Client: The target is Protein-N(Pi)-phosphohistidine--sugar phosphotransferase from Lactobacillaceae.

Target sequence: MLEDYVKPDTVFLQLNVKNRNELFALIAKDLFKKGYVKEGFLDFLTHREDNYPTGLRLESGAVAIPHGDPKFIKKPFVAVVTLEQPIVMQRMDDSNQNLPVDELFVLGLDSGTGHIELLQTIIKLIQQGSFVDQIQATKNEEQVLQVIAETEAAEK

Starting minibinder: QKAFEKVVEIRDKNGIKIEIFKSDNGVKLTFEDKDGNEVTVIVPKKMPAKEVTEILKKFMDKVEELVDDDDDDDLYAFLENALLFLFYLLRQ

Predicted starting complex, target first:
Amino acid sequence: MLEDYVKPDTVFLQLNVKNRNELFALIAKDLFKKGYVKEGFLDFLTHREDNYPTGLRLESGAVAIPHGDPKFIKKPFVAVVTLEQPIVMQRMDDSNQNLPVDELFVLGLDSGTGHIELLQTIIKLIQQGSFVDQIQATKNEEQVLQVIAETEAAEK
Amino acid sequence: QKAFEKVVEIRDKNGIKIEIFKSDNGVKLTFEDKDGNEVTVIVPKKMPAKEVTEILKKFMDKVEELVDDDDDDDLYAFLENALLFLFYLLRQ
């Protein structure tokens, strides 16, 4: 499920950014060049996260799941992002609380109807004991895809 | 089912409210529009993942019947966060 959306060229590892907006600008520019998104993707991503933050505290760390709008998506994807240093984001269950995040799953889906299954899958994987740590330790996109495939197979 | 305990309450700028409740056996999600119309779904923890997806799709369809203006982007974002957090609670 998640493996089908994560492409080798939508993996961004160990990025060095100062804050969320710098991260969003960097990945949106790259995804635009690669033909995954249209103009307007960055603005929506930023607005969506500002108003409905996606930071989620886990037993072994924290992740965020920023969302694009289907109208700005040319090809569906999930971008896997790891950071050298955490950025400050806000908690999904309390937007007044800051959360240091160094791992993100950015959603670029072109329809709403299959969306719920993917959301469920992502939550299942990030709550698997070592999944988040394994993604953080990856050195290339092939390792990211292998961790995802192995974790999804073990969930069956 | 055991008694549900409210764990999240979020209200948007338009007066729409979402509440999430947790019990030992499941999660309840309520949507209330600005006029007080409510839609509720209860998701048991033991329900197969495909069935969970189907009942949540029905919940979303009912919510969409209550909303008919340009705030659909904010509403969808609001509901997606609620669904993500519901899934998070189901796995706890």
């Amino acid at each position: 499920m998640l493996e089908d959306y994560v492409k080798p060229d939508t993996v961004f590892l160990q990025l060095n950014v100062k804050n969320r907006n710098e991260l969003f600008a960097l990945i949106a520019k790259d995804l635009f060049k690669k033909g995954y998104v249209k103009e307007g993707f960055l603005d929506f991503l930023t607005h969506r996260e500002d108003n409905y933050p996606t930071g989620l505290r886990l037993e072994s760390g924290a992740v965020a799941i920023p969302h694009g709008d289907p109208k700005f998506i040319k090809k569906p994807f999930v971008a896997v992002v790891t950071l050298e240093q955490p950025i400050v984001m806000q908690r999904m269950d309390d937007s007044n609380q800051n959360l240091p995040v160094d791992e993100l799953f950015v959603l670029g889906l072109d329809s709403g109807t299959g969306h719920i299954e993917l959301l469920q899958t992502i939550i299942k994987l990030i709550q698997q004991g070592s999944f988040v740590d394994q993604i953080q330790a990856t050195k290339n996109e092939e390792q990211v895809l292998q961790v995802i495939a192995e974790t999804e197979a073990a969930e069956k | 089912q055991k008694a549900f305990e409210k764990v999240v309450e979020i209200r948007d700028k338009n007066g729409i409210k979402i509440e999430i409740f947790k019990s030992d056996n499941g999660v309840k999600l309520t949507f209330e529009d600005k006029d007080g119309n409510e839609v509720t779904v209860i998701v048991p923890k033991k329900m197969p993942a495909k069935e969970v997806t189907e009942i949540l799709k029905k919940f979303m369809d009912k919510v969409e019947e209550l909303v008919d203006d340009d705030d659909d982007d904010d509403l969808y974002a609001f509901l997606e966060n609620a669904l993500l957090f519901l899934f998070y609670l189901l796995r706890q």

Consultant: All structures and binding outcomes here are computed predictions, and none has been measured.

Client: What does L84Y do, in the binder's second helix?

Consultant: It scores below the starting design, which remains the incumbent. Leucine lies against the target's M92, L119 and I123. Tyrosine keeps these partners and reaches I65, but its large, polar-tipped ring may fit this hydrophobic site poorly.

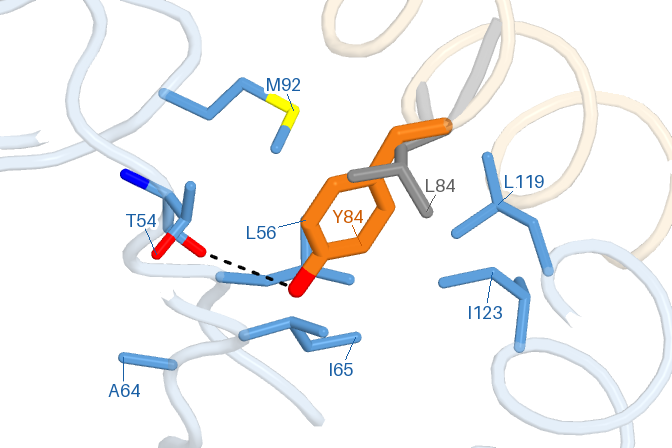
L84Y beside target I65, M92, L119 and I123, with the old side chain gray, the new one orange and target residues blue. Dashes in these pictures mark polar contacts in a single prediction; a bond that most other predictions lack is treated as absent in the text.

Client: And A77L/L84G, in the same helix?

Consultant: Predicted affinity is about unchanged, so the incumbent stays. L77 adds the target's F44 to its neighbours R48 and Y52 but loses alanine's backbone hydrogen bond to R48. G84 hardly reaches the hydrophobic site. Either the effects offset each other or neither matters much.

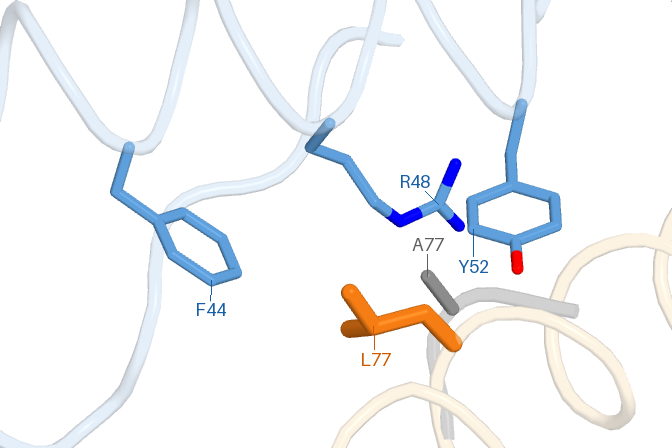
A77L with target F44, R48 and Y52.

Client: What about F87Y, further along that helix?

Consultant: This variant comes out behind in the prediction. Phenylalanine rests on the target's I116, L119, Q120 and I123, while tyrosine loses I116, and binder Y88 slips off target Q127. The added hydroxyl probably suits this largely nonpolar surface badly.

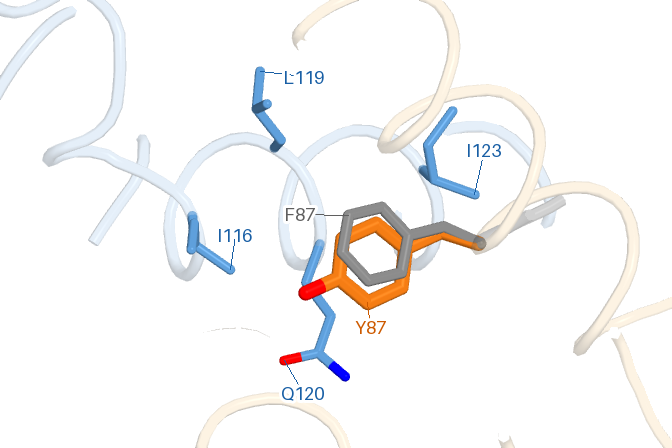
F87Y with target I116, L119, Q120 and I123.

Client: How does A49L/R91K fare, with a replacement in each helix?

Consultant: It is inferior by the score. In the first helix, L49 makes fuller contact with target Q120 than alanine does. K91 stays by target K124 and adds Q127, but lacks arginine's salt bridge to E155. Neither replacement can be blamed separately.

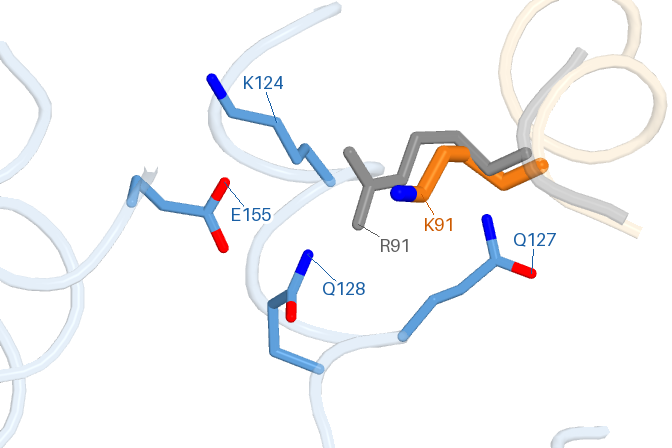
R91K with target K124, Q127 and E155.

Client: And T53V/A77P, also spanning both helices?

Consultant: It scores level with the incumbent. V53 keeps target I116 and E117 but cannot make threonine's hydrogen bond to Q120. P77 trades target Y52 for F44, and binder E80 loses its salt bridge to R48. These shifts have little net effect.

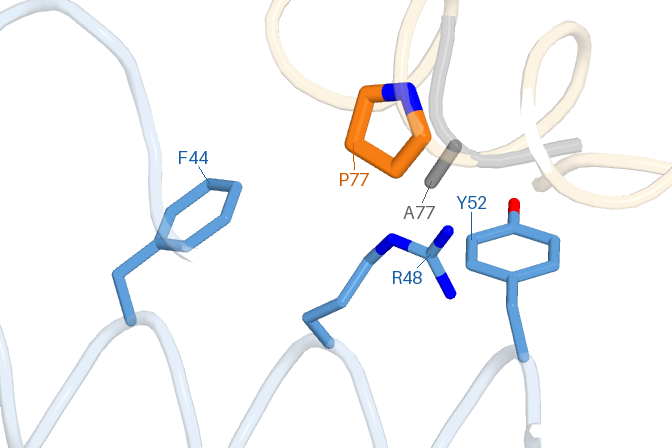
A77P with target F44, R48 and Y52.

Client: What happens with F87R/R91M?

Consultant: Predicted affinity is far lower, and the binder cannot be placed reliably, so its new contacts are unknown. Plausibly, arginine is a poor substitute for a ring lying on hydrophobic residues, while methionine cannot pair with target E155.

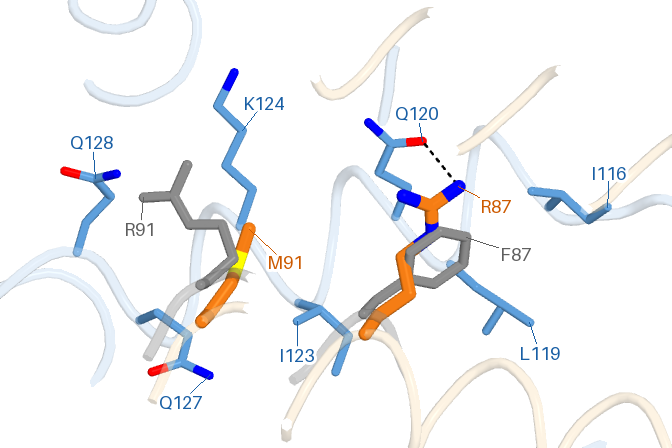
F87R/R91M with target I116, L119, Q120, I123, K124 and Q127.

Client: How about Y88N, late in the second helix?

Consultant: The replacement is expected to reduce affinity. Tyrosine lies against target L56 and Q127 and hydrogen-bonds to the backbone of R57. Asparagine keeps L56 and gains a hydrogen bond to Q127, but appears too short to reach the R57 backbone.

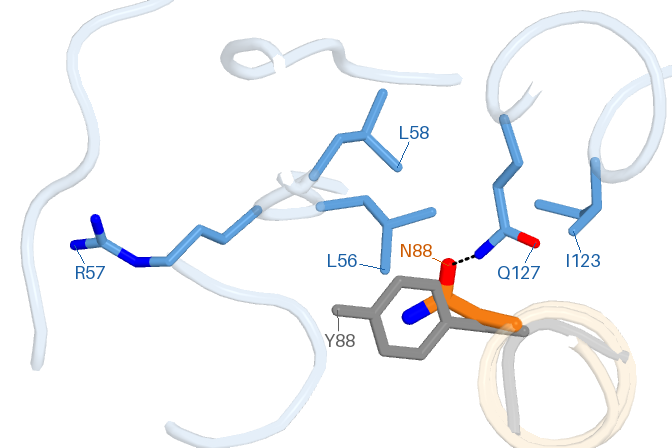
Y88N with target L56, R57 and Q127.

Client: And F87H/Y88L?

Consultant: That pair scores far below the incumbent, with no trustworthy binding geometry. Histidine is more polar than phenylalanine, and leucine has no hydroxyl to offer target R57. Disturbing both aromatic contacts may leave this end of the helix poorly anchored.

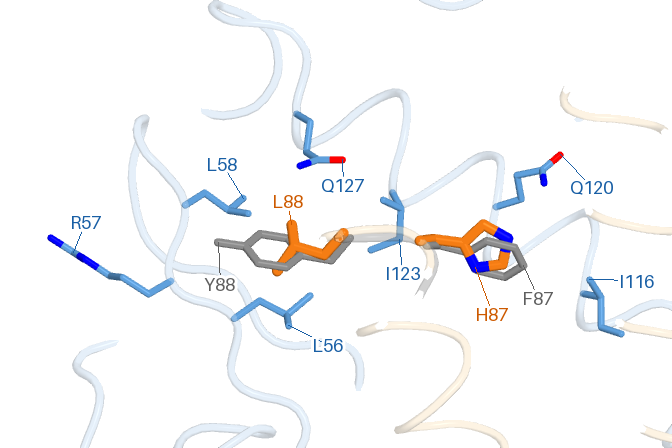
F87H/Y88L with target L56, R57, I116, Q120 and I123.

Client: What does L84T give?

Consultant: It comes out ahead in the prediction and becomes the incumbent. Threonine retains target M92 and I123 while giving up L119. Contacts alone do not explain the gain, but a compact side chain may let the helix settle better, consistent with tyrosine faring worse and glycine being tolerated alongside A77L.

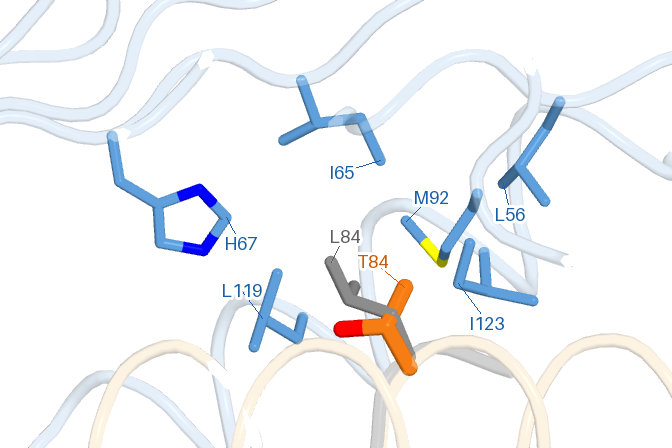
L84T with target M92, L119 and I123.

Client: On that background, what about E80D/L83I, in the middle of the second helix?

Consultant: The prediction hardly moves, and the pair is not kept. D80 preserves the salt bridge to target R48 and adds hydrogen bonds to H67 and H115. I83 loses leucine's contact with I116, which may cancel any polar gain.

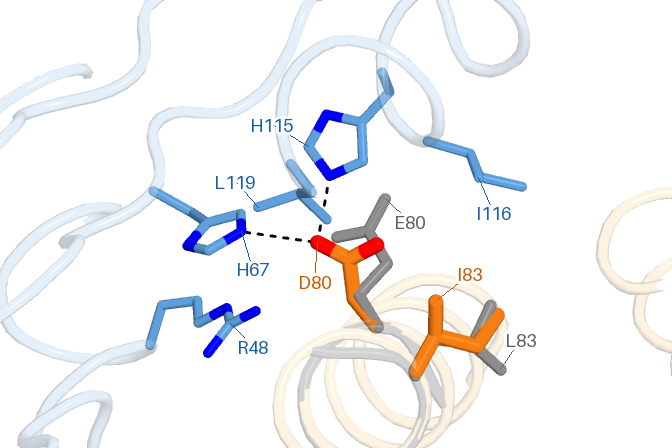
E80D/L83I with target R48, H67, H115 and I116.

Client: And V52L/F87W?

Consultant: The pair is expected to reduce affinity sharply. In the first helix, L52 only grazes target Q120, as valine does. W87 has the same partners as phenylalanine, but binder L83 loses target I116. The larger ring may displace the helix, though the contacts hardly account for so large a drop.

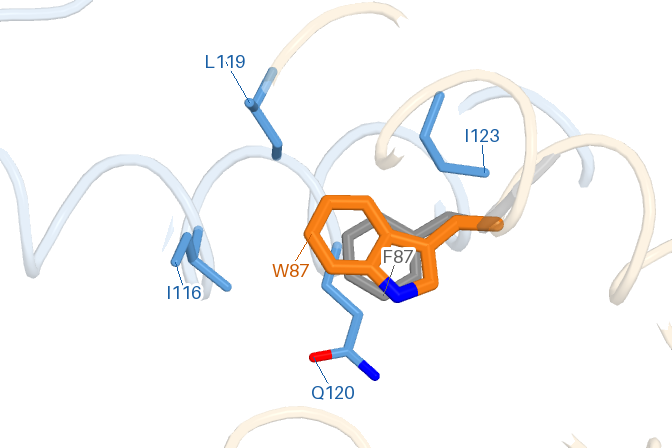
F87W with target I116, L119, Q120 and I123.

Client: How does A49D/R91G compare?

Consultant: It is superior by the score, and both replacements carry forward. D49 keeps the backbone hydrogen bond to target Q120, rests against it and forms a salt bridge with K124. G91 gives up the bridge to E155 but also removes a positive charge beside K124. A better charge match around that lysine is a plausible reason, though the individual contributions are unresolved.

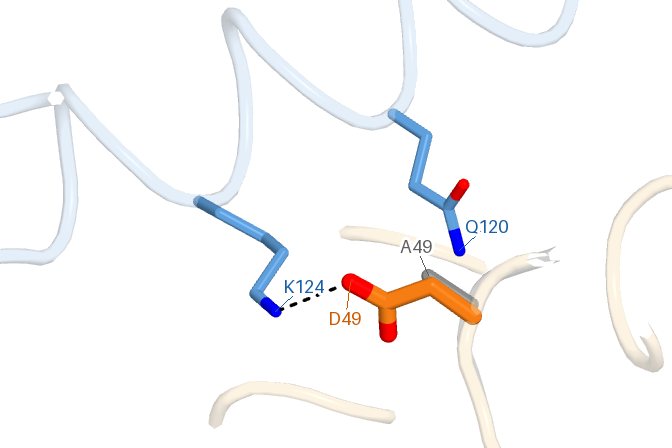
A49D with target Q120 and K124.

Client: What about F85L/L89Y, a turn apart on the second helix?

Consultant: Predicted affinity is higher, making this the incumbent. L85 keeps target M92 and D93 but lets go of L56. Y89 brushes D93, where leucine has no stable contact. On the binder's first strand, I10 now meets target D93 and D12 hydrogen-bonds to Y52, so the pair may help by subtly reseating the binder.

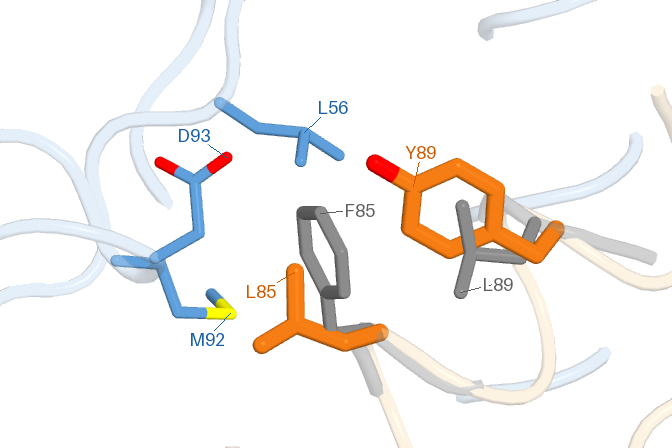
F85L/L89Y with target L56, M92 and D93.

Client: And Y76R/F78I, early in the second helix?

Consultant: It scores about the same and is left out. R76 skims target P70, where tyrosine makes no lasting contact, and I78 meets Y52 as phenylalanine does. Binder Y89 gains a hydrogen bond to target D93, while the new I10 and D12 contacts disappear.

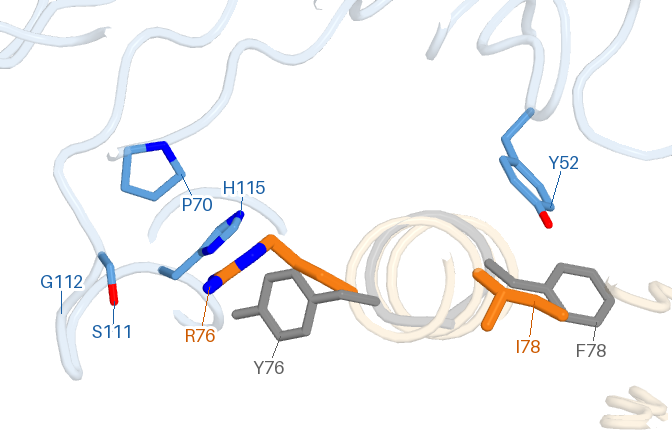
Y76R/F78I with target Y52 and P70.

Client: What if F78I comes with A77P?

Consultant: A77P/F78I is on a par with the incumbent, which stays. Proline preserves alanine's contacts with target R48 and Y52, including the backbone hydrogen bond, and I78 still touches Y52. Both positions seem tolerant of different nonpolar side chains.

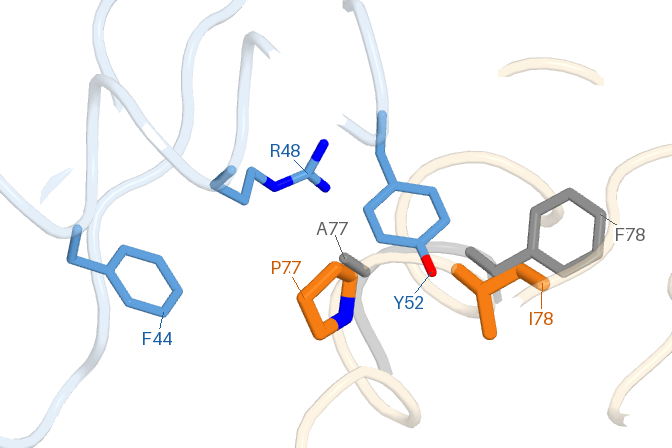
A77P/F78I with target F44, R48 and Y52.

Client: What does L85K do?

Consultant: It falls far behind in the prediction. Lysine hydrogen-bonds to the backbone of target M92, but loses leucine's contact with D93 and forms no salt bridge there. The binder's I10 and D12 contacts also vanish. The site apparently prefers a nonpolar side chain despite the nearby acid.

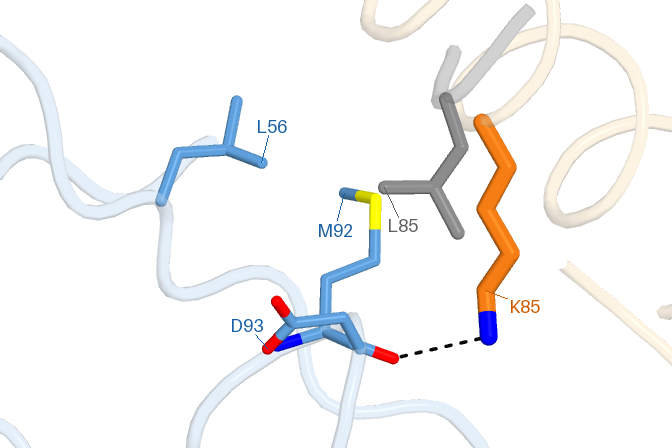
L85K with target L56, M92 and D93.

Client: Which design is best overall, and what does this target want?

Consultant: The best carries A49D/L84T/F85L/L89Y/R91G. It scores far above the start, with a confidently predicted interface.

Its sequence: QKAFEKVVEIRDKNGIKIEIFKSDNGVKLTFEDKDGNEVTVIVPKKMPDKEVTEILKKFMDKVEELVDDDDDDDLYAFLENALTLLFYYLGQ

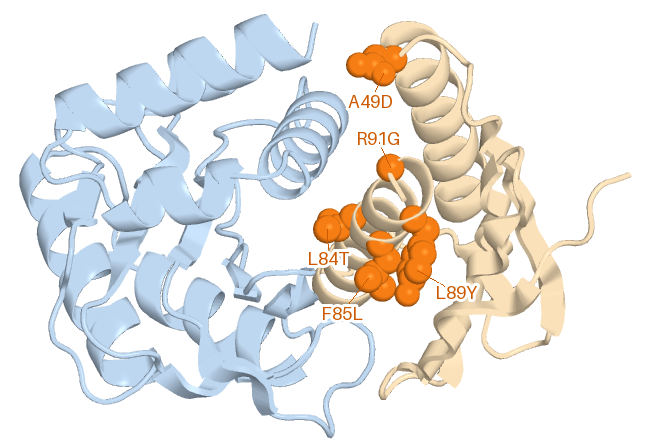
The whole final complex, with the target pale blue, the binder pale orange and side chains that differ from the start as orange spheres.

Consultant: The binder's second helix carries most of the interface. The predictions favor phenylalanine at 87, against target I116, L119, Q120 and I123, and tyrosine at 88, reaching the target's R57 backbone. Beside target M92, they favor compact threonine at 84 and leucine at 85, the latter together with Y89. Aspartate at 49, facing target K124, is favored in combination with glycine at 91.

Binder E80 and N81 supply polar contacts around target R48, although N81 is never varied. Positions 77 and 78 accept several nonpolar residues. The predictions argue against a bulky ring at 84, lysine at 85, shortening Y88, and larger or more polar residues at 87. Added contacts alone do not ensure higher predicted affinity.